The binder covers a surface made mostly of loops, where tyrosines and lysines recur alongside phenylalanine and methionine. This surface belongs to a pentapeptide repeat-containing protein from an unclassified Polaribacter, and the sequence shown may be just one domain of it.

Target: MIEKNIKTKISFVNCTFEDDVLAYIPDENSGYTYIANFEEDVIFKNCTFEQKALFKYSKFSQHSEFSESKFNGDSSFKYGKFERKALFDSSIFYEIATFKYAYFNNHANFSEAVFKDTAIFKYAKFSEGVSFKNSKFEDNLDLKFAMIDGDFNINGMRVAFNIENKYTQINGQSFSKFLVHKN

Starting binder, a 91-residue minibinder: GIPPEFEEYLKKEYPDVYEVVKELIDRYSVEELNRIVKNDKLASALVKRIMKEFGVSELIAAKVVFVLAQPYLRFAHENGLLSLEDYDADN

Predicted structure:
Amino acid sequence: MIEKNIKTKISFVNCTFEDDVLAYIPDENSGYTYIANFEEDVIFKNCTFEQKALFKYSKFSQHSEFSESKFNGDSSFKYGKFERKALFDSSIFYEIATFKYAYFNNHANFSEAVFKDTAIFKYAKFSEGVSFKNSKFEDNLDLKFAMIDGDFNINGMRVAFNIENKYTQINGQSFSKFLVHKN
Amino acid sequence: GIPPEFEEYLKKEYPDVYEVVKELIDRYSVEELNRIVKNDKLASALVKRIMKEFGVSELIAAKVVFVLAQPYLRFAHENGLLSLEDYDADN
């Protein structure tokens, strides 16, 4: 892996991305993969990703925001590292959304987010709390082996299908000690 | 072994499981760990084996498996011979 340091702020508001958005580039000639290290804010507010939105391996050293955005294709933040607040509030994920192995080292906000297909947080870590306030999971939610420290706001959270919660821990306690509203 | 700077990170962030992780990390290749964490039955079996061998709670054993599952720990263990894409295994 070769990190590419992105030293400028990225800010898109009310934009539509017609093609795949990739924050990593496999180089067939060298065999290396170039991955993004965002040193400044990354903002995609009220944007539409028509195809895949792939932020796999990305490091977000500052504020990251995907608030109010629509992900019409598959989205991935797998292996992502979020050093500051990460905002996904009021976003809509129409296809598979994965945060597998993601590290949220500050607060993560998924308040009012809607996941229409499978949402994957397996092996993710939330070090400074997470909000799923008024969020809606219309298919499976995978939290197996997720580790959540700090506030765990599930007020008004709805899950239509299954929550996979084996070995999920909230502040050192099993997830079975928490109630979630089902549709 | 674990590189010194990563060992300090583990001690600071995971003091409750550090000694168990240190004892186990050299018993498995990166490939074996990847296979285990990808398969829910294998991951559960490892949790139960850790409970029995180290006399720890299920919560502690599951946290050990969570830590062993982290790609950068496995990468640090093998000294950078594998790309993160080699760890990309959804269950």

All structures are models, and every verdict on binding is a prediction drawn from a computed interface, not a measurement. Each variant is built from and compared with the reference, the best design so far. Substitutions always refer to the binder.

The first variant, F66N, replaces a ring in helix 5 that rests against target Y103, Y123, K125 and M147. Predicted affinity is essentially unchanged, and the starting design remains the reference. Asparagine keeps the M147 contact and hydrogen-bonds to the backbone of target F145, while binder V65 reaches target Y123. These gains may offset the loss of the ring.

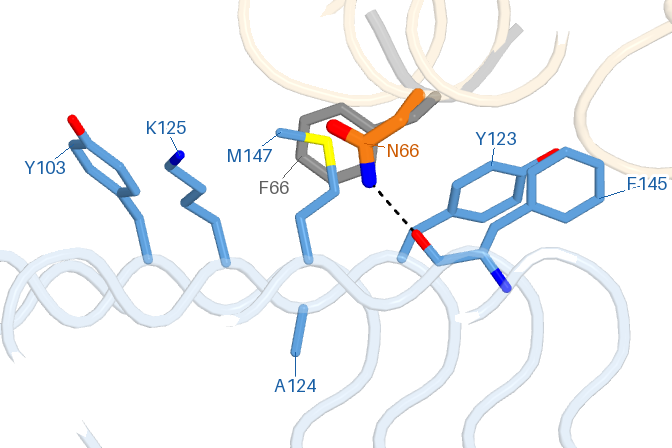
F66N among target Y103, Y123, K125, F145 and M147, with the old side chain gray, the new one orange and target residues blue. Here and below, any dashes link polar atoms that lie close in one sampled model; the text follows the consensus of the predictions, so the two can differ.

F66L+Y72A changes the same ring along with a helix 5 tyrosine that has no consistent contact with the target. The pair ranks far worse and is dropped. The model cannot place this binder reliably, so the contacts cannot show which substitution is responsible.

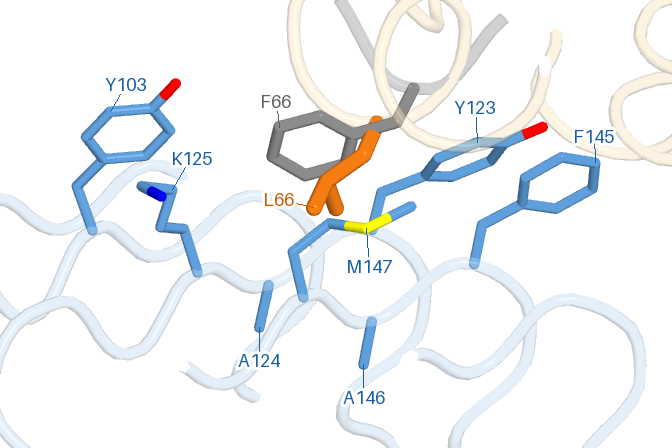
F66L overlaid on the earlier pose, near target Y103, Y123, K125, F145 and M147.

In Y9H+Y87F, the helix 1 tyrosine only grazes target Y103, whereas loop residue Y87 lies against target Y79 and hydrogen-bonds to it through the backbone. The ranking holds level, and neither substitution is kept. Histidine is just as peripheral, while phenylalanine preserves the Y79 contacts and adds a backbone hydrogen bond to target K78. The hydroxyl at 87 appears dispensable.

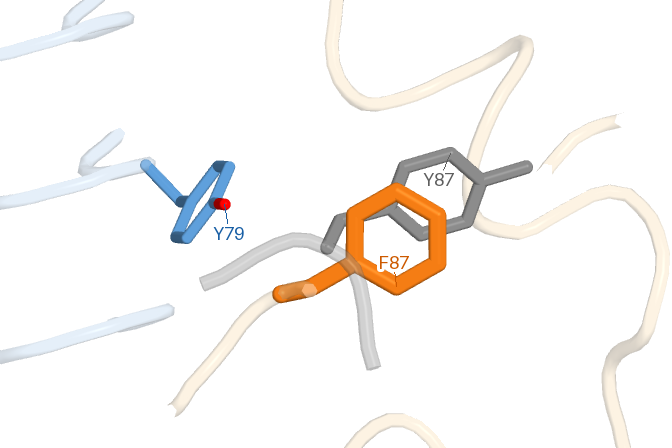
Y87F beside target Y79.

Y72L+E85Y pairs the noncontacting tyrosine with a loop glutamate that touches target M1 and hydrogen-bonds to target T33. Predicted binding is about the same, so the reference stands. Neither new residue settles against the target, and salt bridges from binder D88 to target K56 and from binder D90 to target K78 disappear. The contacts do not explain why these losses cost so little.

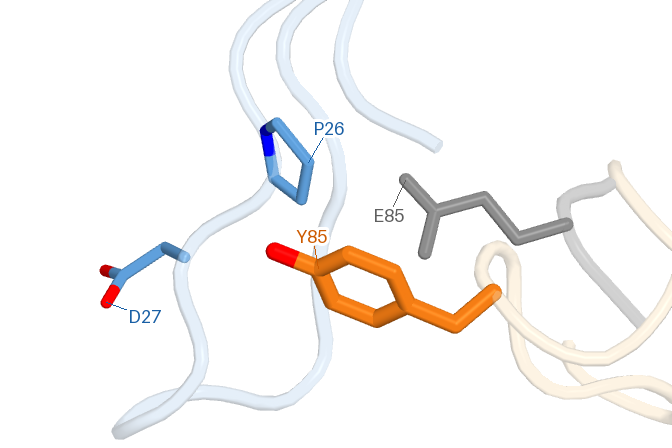
E85Y near target P26 and D27, with the earlier binder overlaid on the new pose.

Y72M alters that noncontacting helix 5 position alone. It is expected neither to help nor to hurt, and is set aside. Methionine also finds no lasting partner, which suggests that position 72 contributes little directly to recognition.

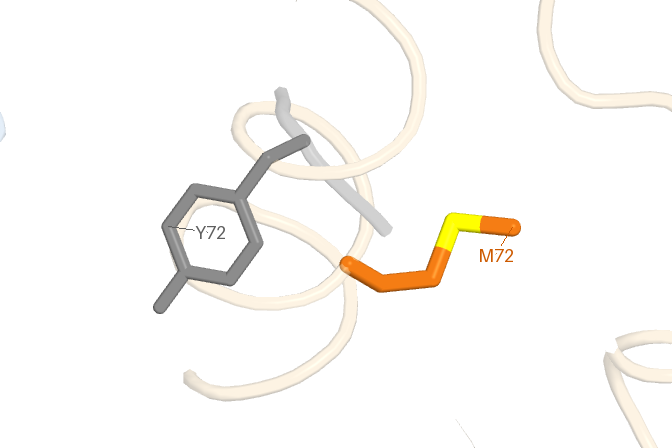
Y72M, with the earlier binder overlaid on the new pose and no target residue near enough to draw.

H77F replaces another helix 5 residue that lacks a regular partner on the target. Predicted affinity is higher, and this variant becomes the reference. Phenylalanine lies against target M1, which binder L84 ceases to touch. Elsewhere, binder K38 hydrogen-bonds to target Y79, and binder D90 engages target Y101. A nonpolar ring probably suits methionine better than polar histidine does, though the adjustments elsewhere may contribute.

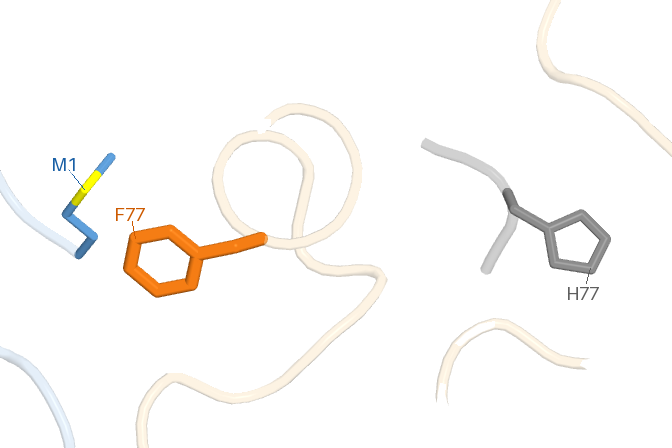
H77F beside target M1, with the earlier binder overlaid on the new pose.

K63I+A69P changes two residues in helix 5: a lysine that skims target M147 and Q169, and an alanine seated against target Y123. The combination is predicted to weaken binding greatly and is discarded. No dependable bound arrangement emerges. Proline lacks the amide hydrogen needed for helical hydrogen bonding, making it a plausible cause, but its effect cannot be separated from that of isoleucine.

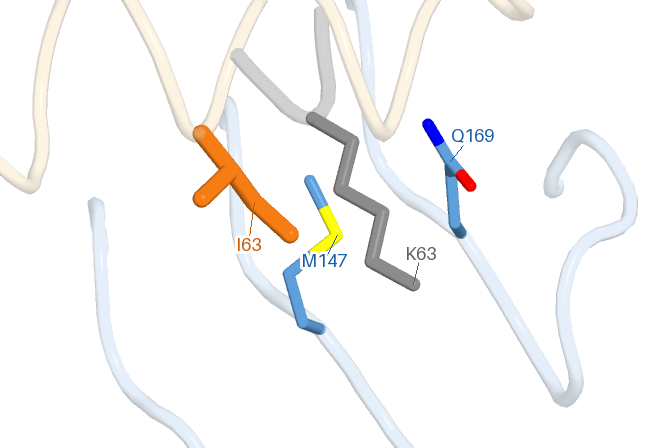
K63I overlaid on the earlier pose, near target M147 and Q169.

F66Y adds a hydroxyl to the ring that, in the current reference, meets target Y123, K125 and M147. Predicted affinity hardly moves, and phenylalanine stays. Tyrosine touches the same residues, so the site seems to accommodate the hydroxyl without rewarding it.

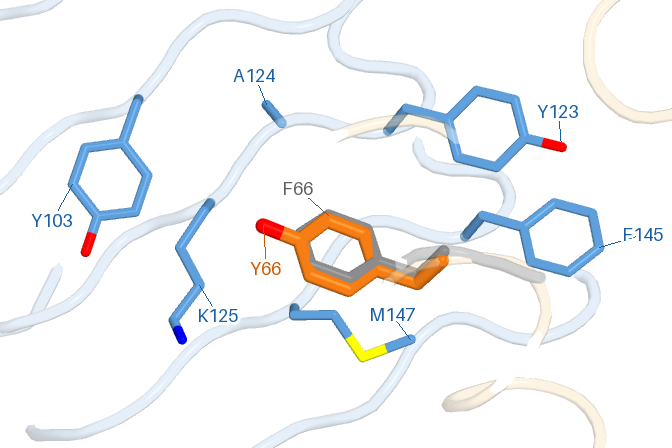
F66Y among target Y103, Y123, K125, F145 and M147.

K63E reverses the charge of the lysine at the fringe of target M147 and Q169. The variant ranks alongside the reference and is not adopted. Glutamate remains equally marginal, and charge probably matters little beside these uncharged neighbors.

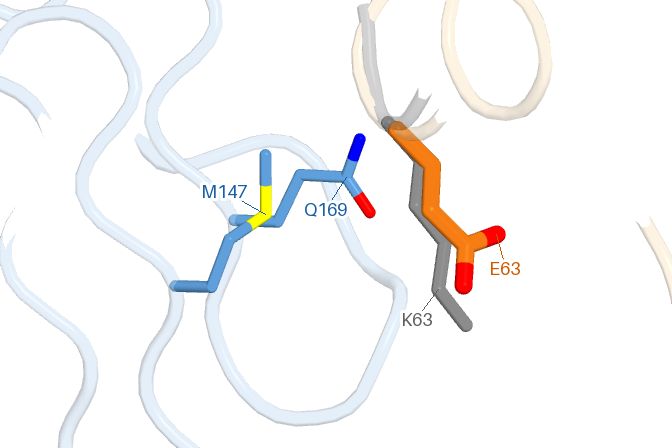
K63E near target M147 and Q169.

D40E lengthens a helix 4 aspartate that forms salt bridges with target K122 and K144 and leans against the latter. No clear change in binding is predicted, so aspartate is retained. Glutamate still touches K144 but loses the salt bridges. They may be worth little overall, as is common when water competes for charged groups.

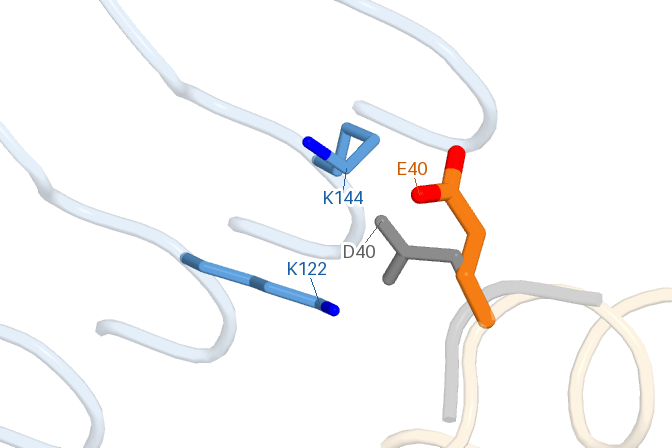
D40E beside target K122 and K144.

L84W+D90L changes the loop near the binder's C-terminus. L84 rests on target T33 and Y57, while D90 pairs with target K78 and K100 and hydrogen-bonds to target Y101. The result is a tie in ranking, leaving the reference in place. Tryptophan extends the contact to target Y24, whereas leucine at 90 only brushes K78. A gain may cancel a loss, or both may be minor.

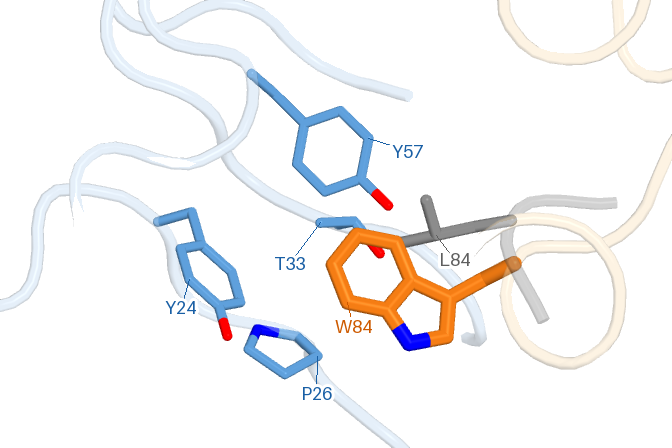
L84W among target Y24, P26, T33 and Y57.

A62I+K63P alters adjacent helix 5 residues, the alanine tucked against target F145 and Y167 and the lysine bordering target M147 and Q169. Predicted affinity is much lower, and the pair is abandoned. The modelled placement is too uncertain to yield contacts. Crowding at 62, a helix distorted by proline, or both could be responsible.

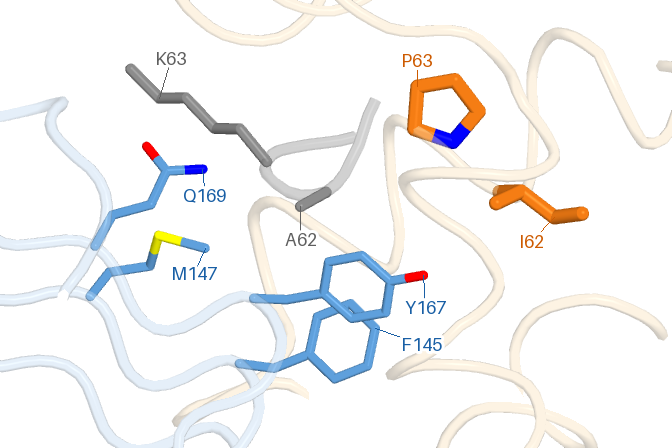
A62I+K63P overlaid on the earlier pose, near target F145, M147, Y167 and Q169.

K38I+A62I combines the same alanine substitution with replacement of the helix 3 lysine that hydrogen-bonds to target Y79. This is expected to hurt binding severely, and the reference is unchanged. Isoleucine at 38 loses that bond and makes only glancing contact with target K100, Y101 and K122. At 62, isoleucine keeps the alanine's partners and adds target Q169, but binder E58 leaves target Y167. Both variants containing A62I fare poorly, hinting that a bulky, branched residue fits badly here, although neither isolates it.

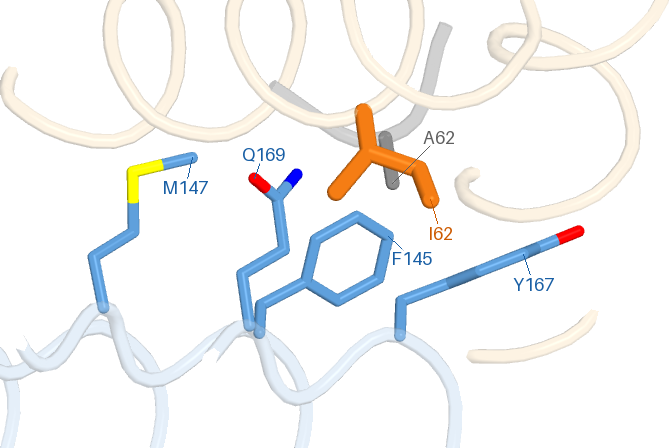
A62I among target F145, M147, Y167 and Q169.

F66L now appears alone, replacing the ring against target Y123, K125 and M147. It ranks far worse and is not carried forward. Leucine keeps Y123 and M147 but loses K125, and hydrogen bonds from binder K38, Q70 and R74 to target Y79 and Y101 vanish. F66L could therefore account for the earlier result with Y72A. Since asparagine is tolerated in the starting design, a ring is not strictly required. Leucine may fail because it offers neither a flat aromatic face nor a compensating side-chain hydrogen bond.

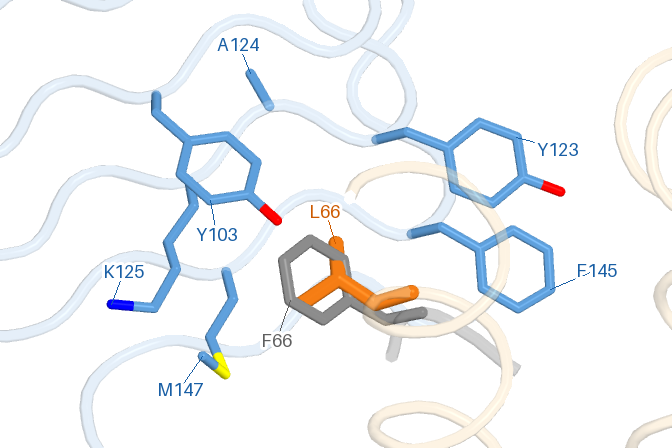
F66L among target Y103, Y123, K125, F145 and M147.

L59N+Q70N places two asparagines in helix 5. L59 touches target Q169 and makes a backbone hydrogen bond to it, while Q70 lies against target Y101 and Y103 and hydrogen-bonds to the Y101 backbone. The pair is predicted to strengthen binding and becomes the reference. N59 keeps the Q169 contacts and adds hydrogen bonds to target S174 and the backbone of target G172. N70 gives up Y103 but bonds to the backbones of target Y101, A102 and Y123. Short amides seem well matched to the exposed polar groups of these loops, though neither substitution can be credited alone.

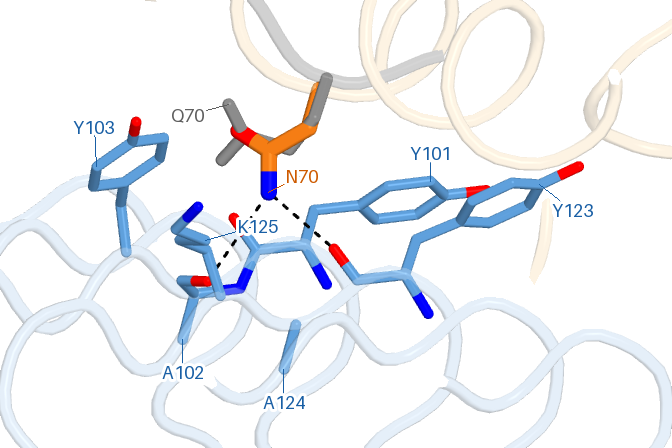
Q70N among target Y101, A102, Y103, Y123, A124 and K125.

The best design overall carries L59N+Q70N+H77F. It ranks far better than the start, and its interface is modelled with confidence.

Final binder: GIPPEFEEYLKKEYPDVYEVVKELIDRYSVEELNRIVKNDKLASALVKRIMKEFGVSENIAAKVVFVLANPYLRFAFENGLLSLEDYDADN

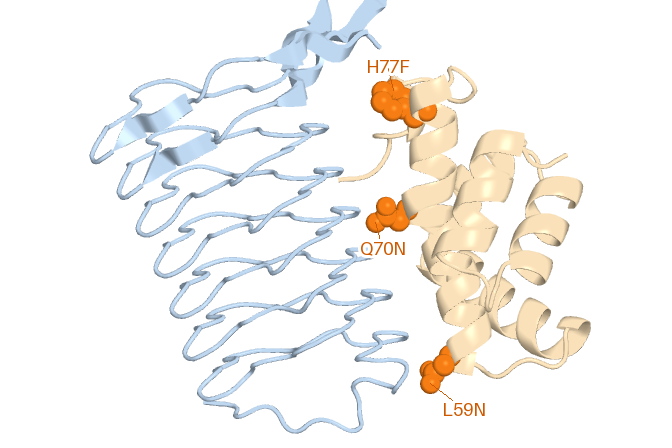
The final complex, with the target pale blue, the binder pale orange and side chains that differ from the start shown as orange spheres.

For this target, the predictions favor an unbroken helix 5 carrying both nonpolar contacts and short polar side chains. Binder A62, V65, F66 and A69 cover the patch formed by target Y123, K125, F145, M147 and Y167, supported by binder V37, A43 and V47. Phenylalanine or tyrosine suits position 66, asparagine is tolerated there in the starting design, and leucine is best avoided. Keeping alanine at 62 and 69, lysine at 38 and proline out of the helix is prudent, although that evidence comes from paired substitutions.

Around this patch, the predictions favor phenylalanine at binder position 77 against target M1, and asparagines together at 59 and 70, where they can hydrogen-bond to the target's loops. Binder D40, D88 and D90 complement the target's lysines, but individual salt bridges appear less decisive, and the charge at 63 makes little predicted difference.